# Fitting an antibody to a bacterial DUF7660 protein

The target, a bacterial DUF7660 domain-containing protein: MDLHEQLAEVMDATTFLAFVHALAADKRANNAWENTNVEAFLDAAIAWAEVSEFGIRQGLSPSNPWAQFATFLYCGKIYE

The starting antibody Fv: VH: QVQLVESGGGVVQPGRSLRLSCAASGFSLSHTDTHWVRQAPGKGLEWVAIIFLLGGSTYYADSVKGRFTISRDNSKNTLHLQMNSLRAEDTAIYYCARLKPHPGESGTHHYLGVWGQGTTVTVSS VL: QSVLTQPPSVSEAPRQRVTISCSGSSSNSDIKSINWYQQFPGKAPKLLIYYHDKRASGVSDRFSGSKSGTSASLAISGLQSEDEAYYYCAAFDISEGRTVFGGGTKLTVL

In silico complex, binder last:
Amino acid sequence: MDLHEQLAEVMDATTFLAFVHALAADKRANNAWENTNVEAFLDAAIAWAEVSEFGIRQGLSPSNPWAQFATFLYCGKIYE
Amino acid sequence: QVQLVESGGGVVQPGRSLRLSCAASGFSLSHTDTHWVRQAPGKGLEWVAIIFLLGGSTYYADSVKGRFTISRDNSKNTLHLQMNSLRAEDTAIYYCARLKPHPGESGTHHYLGVWGQGTTVTVSS
Amino acid sequence: QSVLTQPPSVSEAPRQRVTISCSGSSSNSDIKSINWYQQFPGKAPKLLIYYHDKRASGVSDRFSGSKSGTSASLAISGLQSEDEAYYYCAAFDISEGRTVFGGGTKLTVL
């Protein structure tokens, strides 16, 4: 299951942690990341959160903060 | 080589429809936010629509709301603008443009870093 | 409707310096940085300056940007005939999810 598919399944602490394990493994495997250092990663995650009202403007539910947090980290990898 | 290329423009009568496409290469549209921007003959730049990274989120200029639909096909890395009920005032060159974030001291700022060359839409009887 | 105001035109002699202003209105509270785009007739806009004063890749150091309060300026030194174009200031409005463009300034090199 790829990161994007696994992201869609995040709903609690268990599925969140499983996603973050997959994200970390993705980085160790040298898969292509848009943001390749800690500062760039954090900047991208912050940028997405600010423009999207932490995902709410982009369709995430405030009743699932785990999906918001997981998407935040995913955007640290990919948002540019 | 980051690039955006628009297509699908043409001459149509008022009330008709057109579908514009924007093909992206060198980056993924699913990793970024993207605009359509237009420019009527002899006029300035006018924002038309945005599709955000999570593609269910779209915003439109009041002048096109309800008539135009922006969408993205991630498998083809292509942005679309469906333009219905076209009016003479929709006559313009239509550009797609990539919105990029830039960190700032008081928060994130954004700019249009990559533009296509545009496709011309003419609405006349 | 523009929340960013530019003069419609400016002109100056070759090798001189010109400044193009861009002013925000009080309704621009969420607009915090100004970008500048150059557009030659018949061509697409091209990014010149982002985040007030940062030059895009390949842009000559004859182009510079600055900010003072809610106003921004694009300065072009050593004017050349090749600089004749339209210049747009713009900002992304996060609260509305859109880019706001100024009306554009036509630069004429006399």

The site combines a helical surface around Ala47 and Val51 with Glu34, Arg57, Gln58 and the terminal Ile78, Tyr79 and Glu80. Antibody residues are marked HC (heavy chain) or LC (light chain) and numbered sequentially along each; unmarked residues are the target's.

All structures and binding outcomes here are computed predictions, not laboratory measurements. Each mutant is built from and compared with the incumbent, the best design so far.

## Around Glu80 and Gln58

The first mutant changes HC phenylalanine 27 to arginine, histidine 31 to arginine, arginine 98 to tyrosine and threonine 108 to lysine. Originally, HC His31 hydrogen-bonds to Glu34, HC Arg98 pairs with Glu80, and HC Thr108 bonds to Glu50.

The predicted loss is large. Both new arginines reach Glu80, but apparently cannot compensate for HC positions 98 and 108 disengaging.

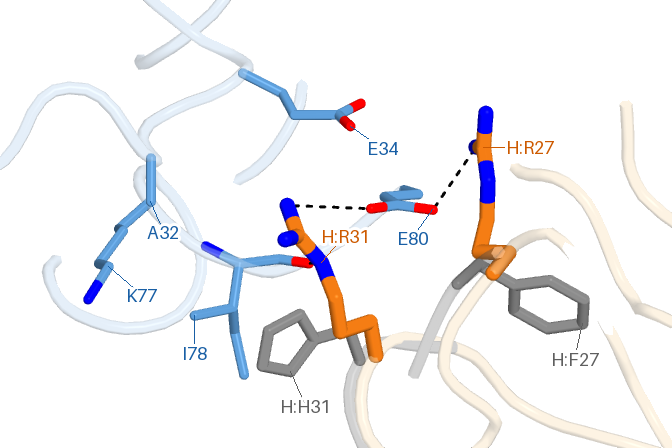
HC histidine 31 and phenylalanine 27 to arginine near Glu34 and Glu80, with old side chains gray, new ones orange and target residues blue. These views use one predicted model apiece and draw its polar contacts as dashes; the description keeps to bonds found in a majority of the models.

Next, HC threonine 32 to arginine joins LC aspartate 30 to asparagine, histidine 52 to tyrosine and glycine 97 to serine. Only HC Thr32 has a steady contact, with Glu80's backbone.

Predicted binding is weaker. HC Arg32 forms salt bridges with Glu34 and Glu80, but HC His31 loses its bonds to both, possibly offsetting them.

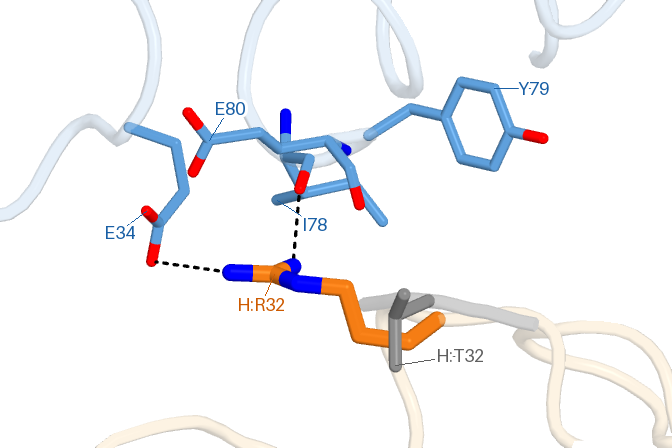
HC threonine 32 to arginine, beside Glu34 and Glu80.

Another mutant changes HC serine 30 to threonine, phenylalanine 52 to tryptophan, leucine 54 to isoleucine and glycine 107 to serine. HC Phe52 and HC Leu54 rest against Gln58, the latter also against Leu60.

It underperforms in silico. HC Trp52 adds Val51 and Arg57, and HC Ile54 reaches Trp48 and Tyr74, so broader contact alone seems insufficient.

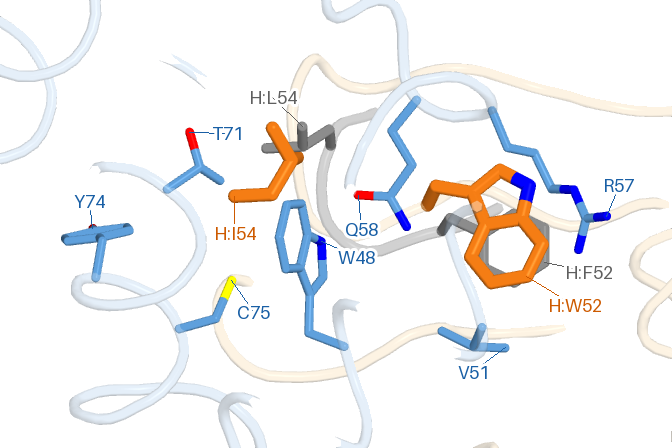
HC leucine 54 to isoleucine and phenylalanine 52 to tryptophan, near Trp48, Val51 and Gln58.

## Between Ala47 and Tyr79

HC Pro101 lies against Ala47, Tyr79 and Glu80, while HC Ser57 bonds to Arg57's backbone. HC proline 101 to leucine, serine 57 to arginine and phenylalanine 27 to tyrosine accompany LC serine 95 to glycine.

The calculation strongly disfavors this combination and yields no reliable complex to explain why.

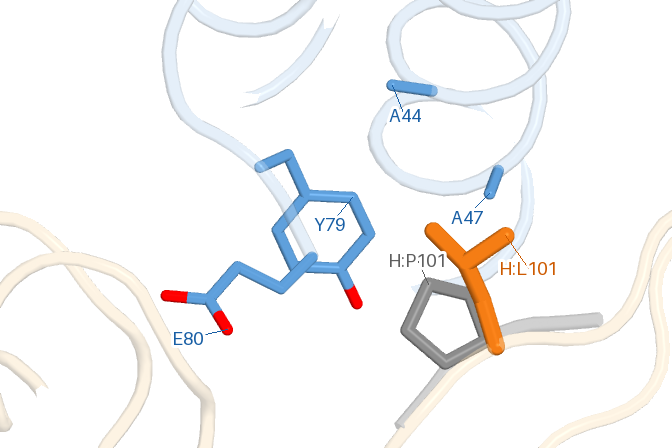
HC proline 101 to leucine, near Ala47 and Tyr79.

The same contacts are involved in HC proline 101 to tyrosine and serine 57 to proline, combined with HC threonine 32 to arginine and leucine 99 to methionine.

Predicted binding is essentially unchanged, so the incumbent stays. HC Tyr101 extends to Asp43 and Ala44, and HC Arg32 bridges Glu34 and Glu80. HC Pro57 gives up the bond to Arg57, perhaps a counterweight.

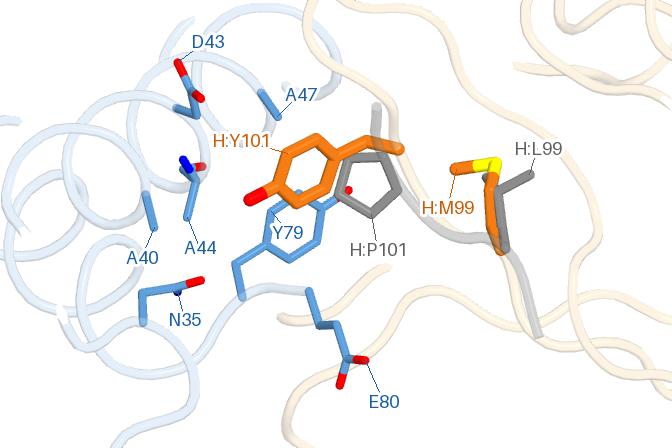
HC proline 101 to tyrosine and leucine 99 to methionine, near Asp43, Ala44 and Tyr79.

Then come HC leucine 53 to tyrosine, leucine 54 to tyrosine, proline 103 to asparagine and histidine 110 to methionine. The originals touch Tyr79, Gln58, Asp43 and Val51, respectively.

The result is a predicted loss. The tyrosines add contacts, including Trp48 and Thr71, but LC Phe92 leaves Val51, which may matter more.

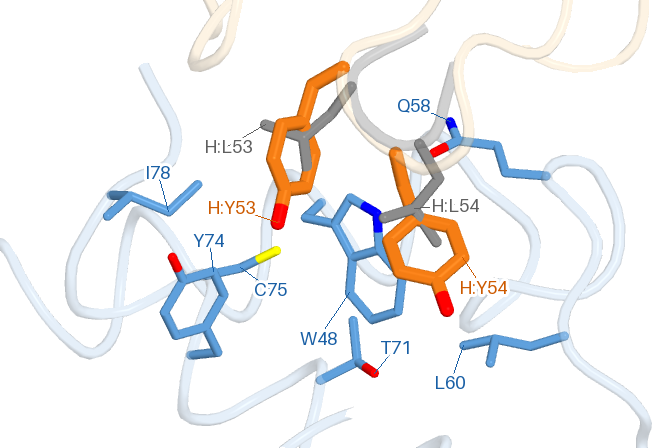
HC leucines 53 and 54 to tyrosine, near Trp48, Gln58 and Thr71.

## The polar contacts

HC histidine 31 to isoleucine, threonine 32 to tyrosine, aspartate 33 to valine and threonine 108 to methionine replace hydrogen-bond partners of Glu34, Glu80, Tyr79 and Glu50.

Predicted binding is far weaker, and the antibody's placement is uncertain. Removing several short polar side chains together is a plausible cause.

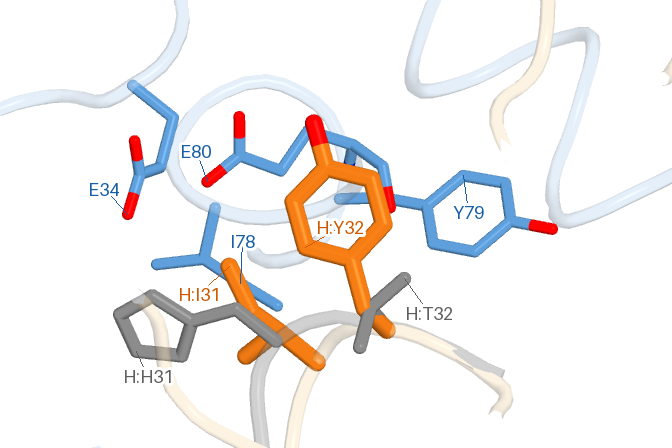
HC histidine 31 to isoleucine and threonine 32 to tyrosine, overlaid on the incumbent's pose near Glu34 and Glu80.

HC proline 103 to isoleucine, glycine 107 to arginine and tyrosine 111 to phenylalanine come with LC phenylalanine 92 to tyrosine. HC Pro103 touches Asp43, and LC Phe92 touches Val51.

This mutant underperforms badly in silico. Both contacts survive, and HC Leu54's lost backbone bond to Gln58 hardly explains the drop.

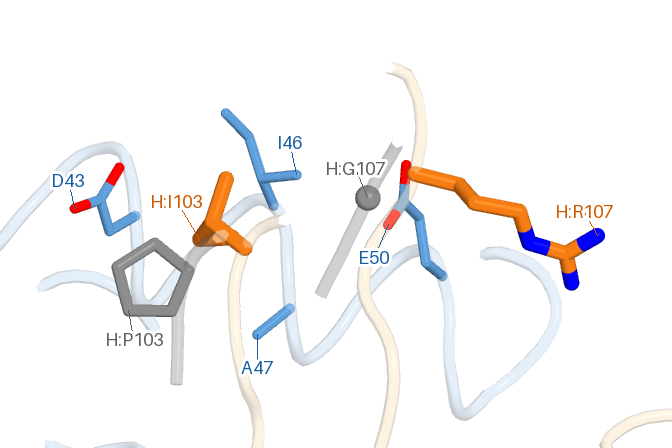
HC proline 103 to isoleucine and glycine 107 to arginine, near Asp43 and Glu50.

LC phenylalanine 92 to tyrosine recurs with LC serine 95 to aspartate, plus HC serine 30 to arginine and arginine 98 to lysine. This alters partners of Val51 and Glu80.

A large predicted loss follows, although HC Lys98 keeps the salt bridge and LC Asp95 pairs with Arg57. LC Tyr92 slips off Val51. Its hydroxyl may suit that nonpolar spot poorly, though neither mutant isolates it.

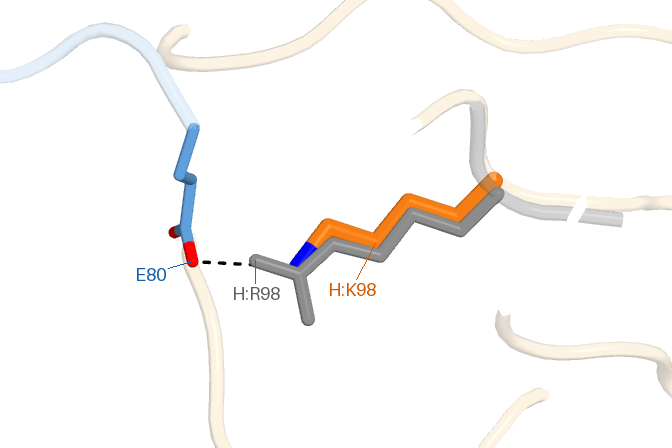
HC arginine 98 to lysine, beside Glu80.

## From Gln58 to Tyr74

HC leucine 54 to aspartate, serine 57 to glutamate and proline 101 to aspartate, with LC serine 95 to glycine, alter contacts around Gln58 and Tyr79.

The set is expected to reduce affinity sharply. No dependable structure emerges, but acid near Asp43 and Glu80 could be repelled.

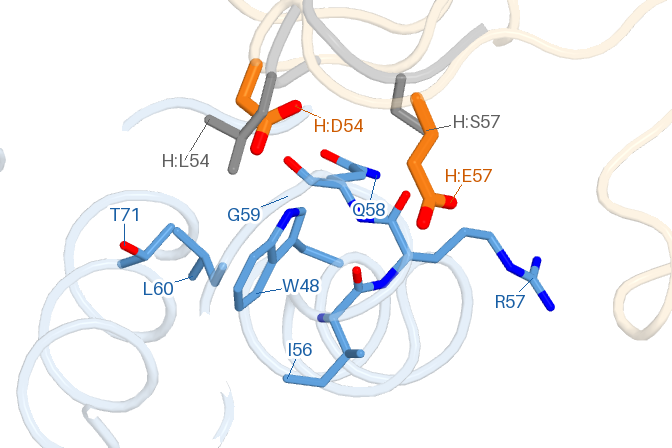
HC leucine 54 to aspartate and serine 57 to glutamate, overlaid on the incumbent's pose near Arg57 and Gln58.

HC leucine 53 to methionine, leucine 54 to arginine and threonine 108 to isoleucine join LC isoleucine 94 to alanine. The originals contact Tyr79, Gln58, Glu50 and Arg57, respectively.

Predicted binding is much weaker, with no trustworthy docking. Losing the hydroxyl that bonds to Glu50 may contribute.

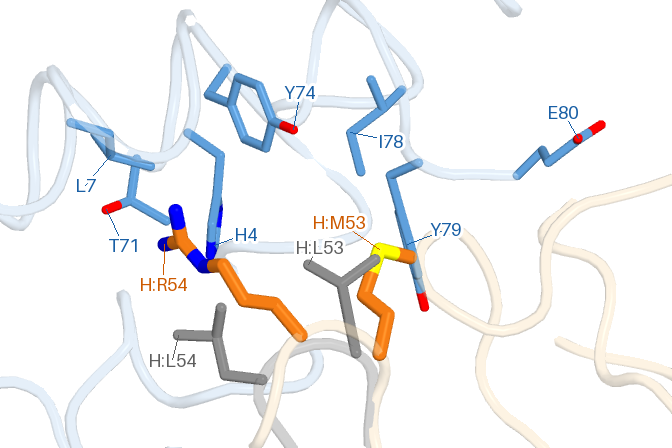
HC leucine 54 to arginine and leucine 53 to methionine, overlaid on the incumbent's pose near Tyr74 and Tyr79.

Partners of Glu34, Gln58, Ala47 and Val51 change with HC histidine 31 to isoleucine, leucine 54 to asparagine, proline 101 to tryptophan and histidine 110 to leucine.

The calculation disfavors the mutant. HC Trp101 reaches Asp43 and Ala44, but HC Asn54 only grazes the target, and that lost packing may dominate.

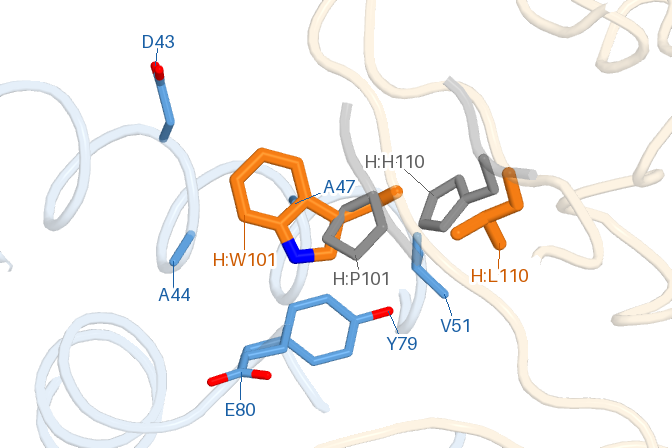
HC proline 101 to tryptophan and histidine 110 to leucine, near Ala44, Ala47 and Val51.

HC histidine 31 to tryptophan, leucine 54 to phenylalanine and histidine 110 to tyrosine accompany LC isoleucine 94 to leucine. The outgoing residues meet Glu34, Gln58, Val51 and Arg57.

This brings a predicted loss. HC Tyr110 bonds to Ala47's backbone and HC Phe54 meets Tyr74, but vanished bonds to Glu34, Gln58 and Glu80 probably cost more.

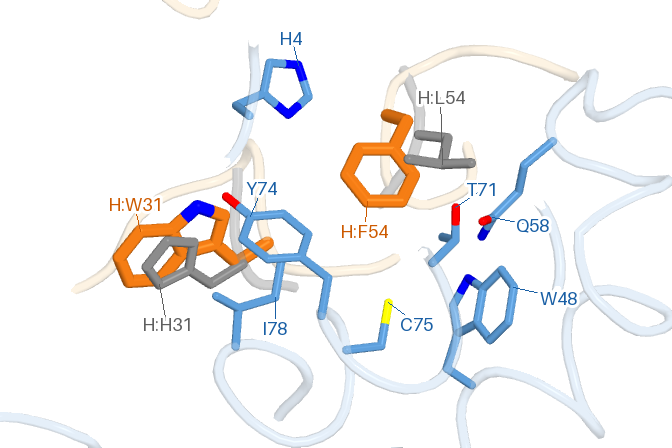
HC leucine 54 to phenylalanine and histidine 31 to tryptophan, near His4, Tyr74 and Ile78.

## Along the helix toward Arg57

Next are HC threonine 32 to arginine, glycine 55 to arginine, leucine 99 to methionine and proline 101 to phenylalanine. HC Thr32 and HC Pro101 contact Glu80; the other two make little or no contact.

The mutant outperforms the starting design in silico and becomes the incumbent. HC Arg32 bridges Glu34 and Glu80, HC Arg55 leans on Leu60, and HC Phe101 extends over Asp43 and Ala44 while its backbone bonds to Glu80's. Small alanines plausibly leave room for a flat ring. The similar HC Tyr101 mutant merely tied, so the difference lies among HC positions 55, 57 and 101.

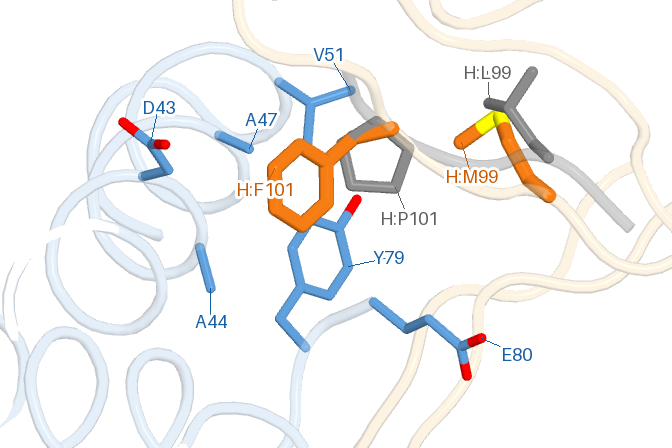
HC proline 101 to phenylalanine and leucine 99 to methionine, near Ala44, Ala47 and Glu80.

On that background, HC serine 57 to alanine and histidine 110 to tyrosine join LC serine 95 to glycine and glycine 97 to serine. Here HC Ser57 touches Gln58, and HC His110 contacts Val51 and Tyr79.

A further predicted gain carries all four forward. HC Ala57 retains Gln58, HC Tyr110 covers Ala47 and Val51 and bonds to their backbones, and both new LC residues bond to Arg57. These added hydrogen bonds may share the credit.

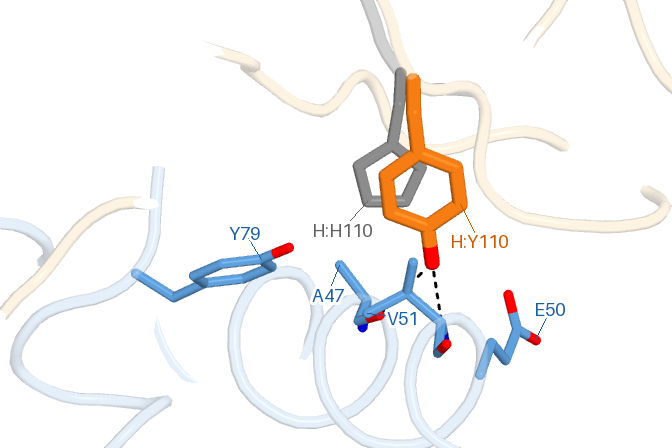
HC histidine 110 to tyrosine, beside Ala47 and Val51.

## What the target wants

The best design combines those last two sets of substitutions, and its predicted binding is far stronger than the start's: VH: QVQLVESGGGVVQPGRSLRLSCAASGFSLSHRDTHWVRQAPGKGLEWVAIIFLLRGATYYADSVKGRFTISRDNSKNTLHLQMNSLRAEDTAIYYCARMKFHPGESGTHYYLGVWGQGTTVTVSS VL: QSVLTQPPSVSEAPRQRVTISCSGSSSNSDIKSINWYQQFPGKAPKLLIYYHDKRASGVSDRFSGSKSGTSASLAISGLQSEDEAYYYCAAFDIGESRTVFGGGTKLTVL

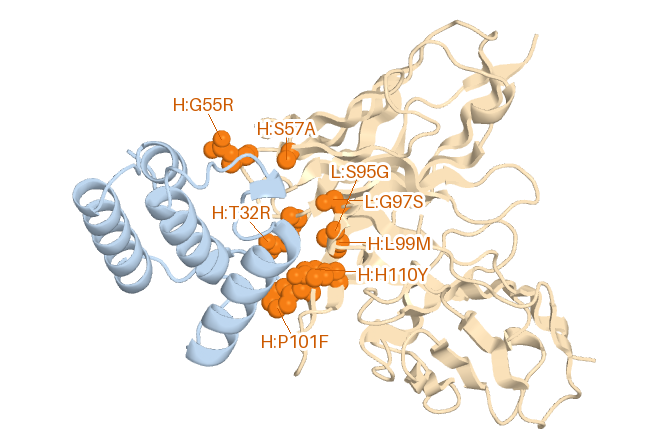
The final complex, with the target pale blue, the antibody pale orange and substituted side chains as orange spheres.

The predictions favor arginines at HC 32 and 98 facing the acidic Glu34 and Glu80 region, and aromatic rings at HC 101 and 110 along the helix. They also favor short hydrogen-bonding side chains, with HC Asp33 at Tyr79, HC Thr108 at Glu50 and LC Ser97 at Arg57. Nonpolar packing comes from HC 52 to 54 and LC Phe92.

Combinations that replace HC Thr108, put a charge at HC 54 or put tyrosine at LC 92 are strongly disfavored. Because substitutions always come in groups, these remain inferences. HC Arg32 and HC Tyr110 also occur in weaker-predicted mutants, so judge each new contact alongside what its neighbors lose.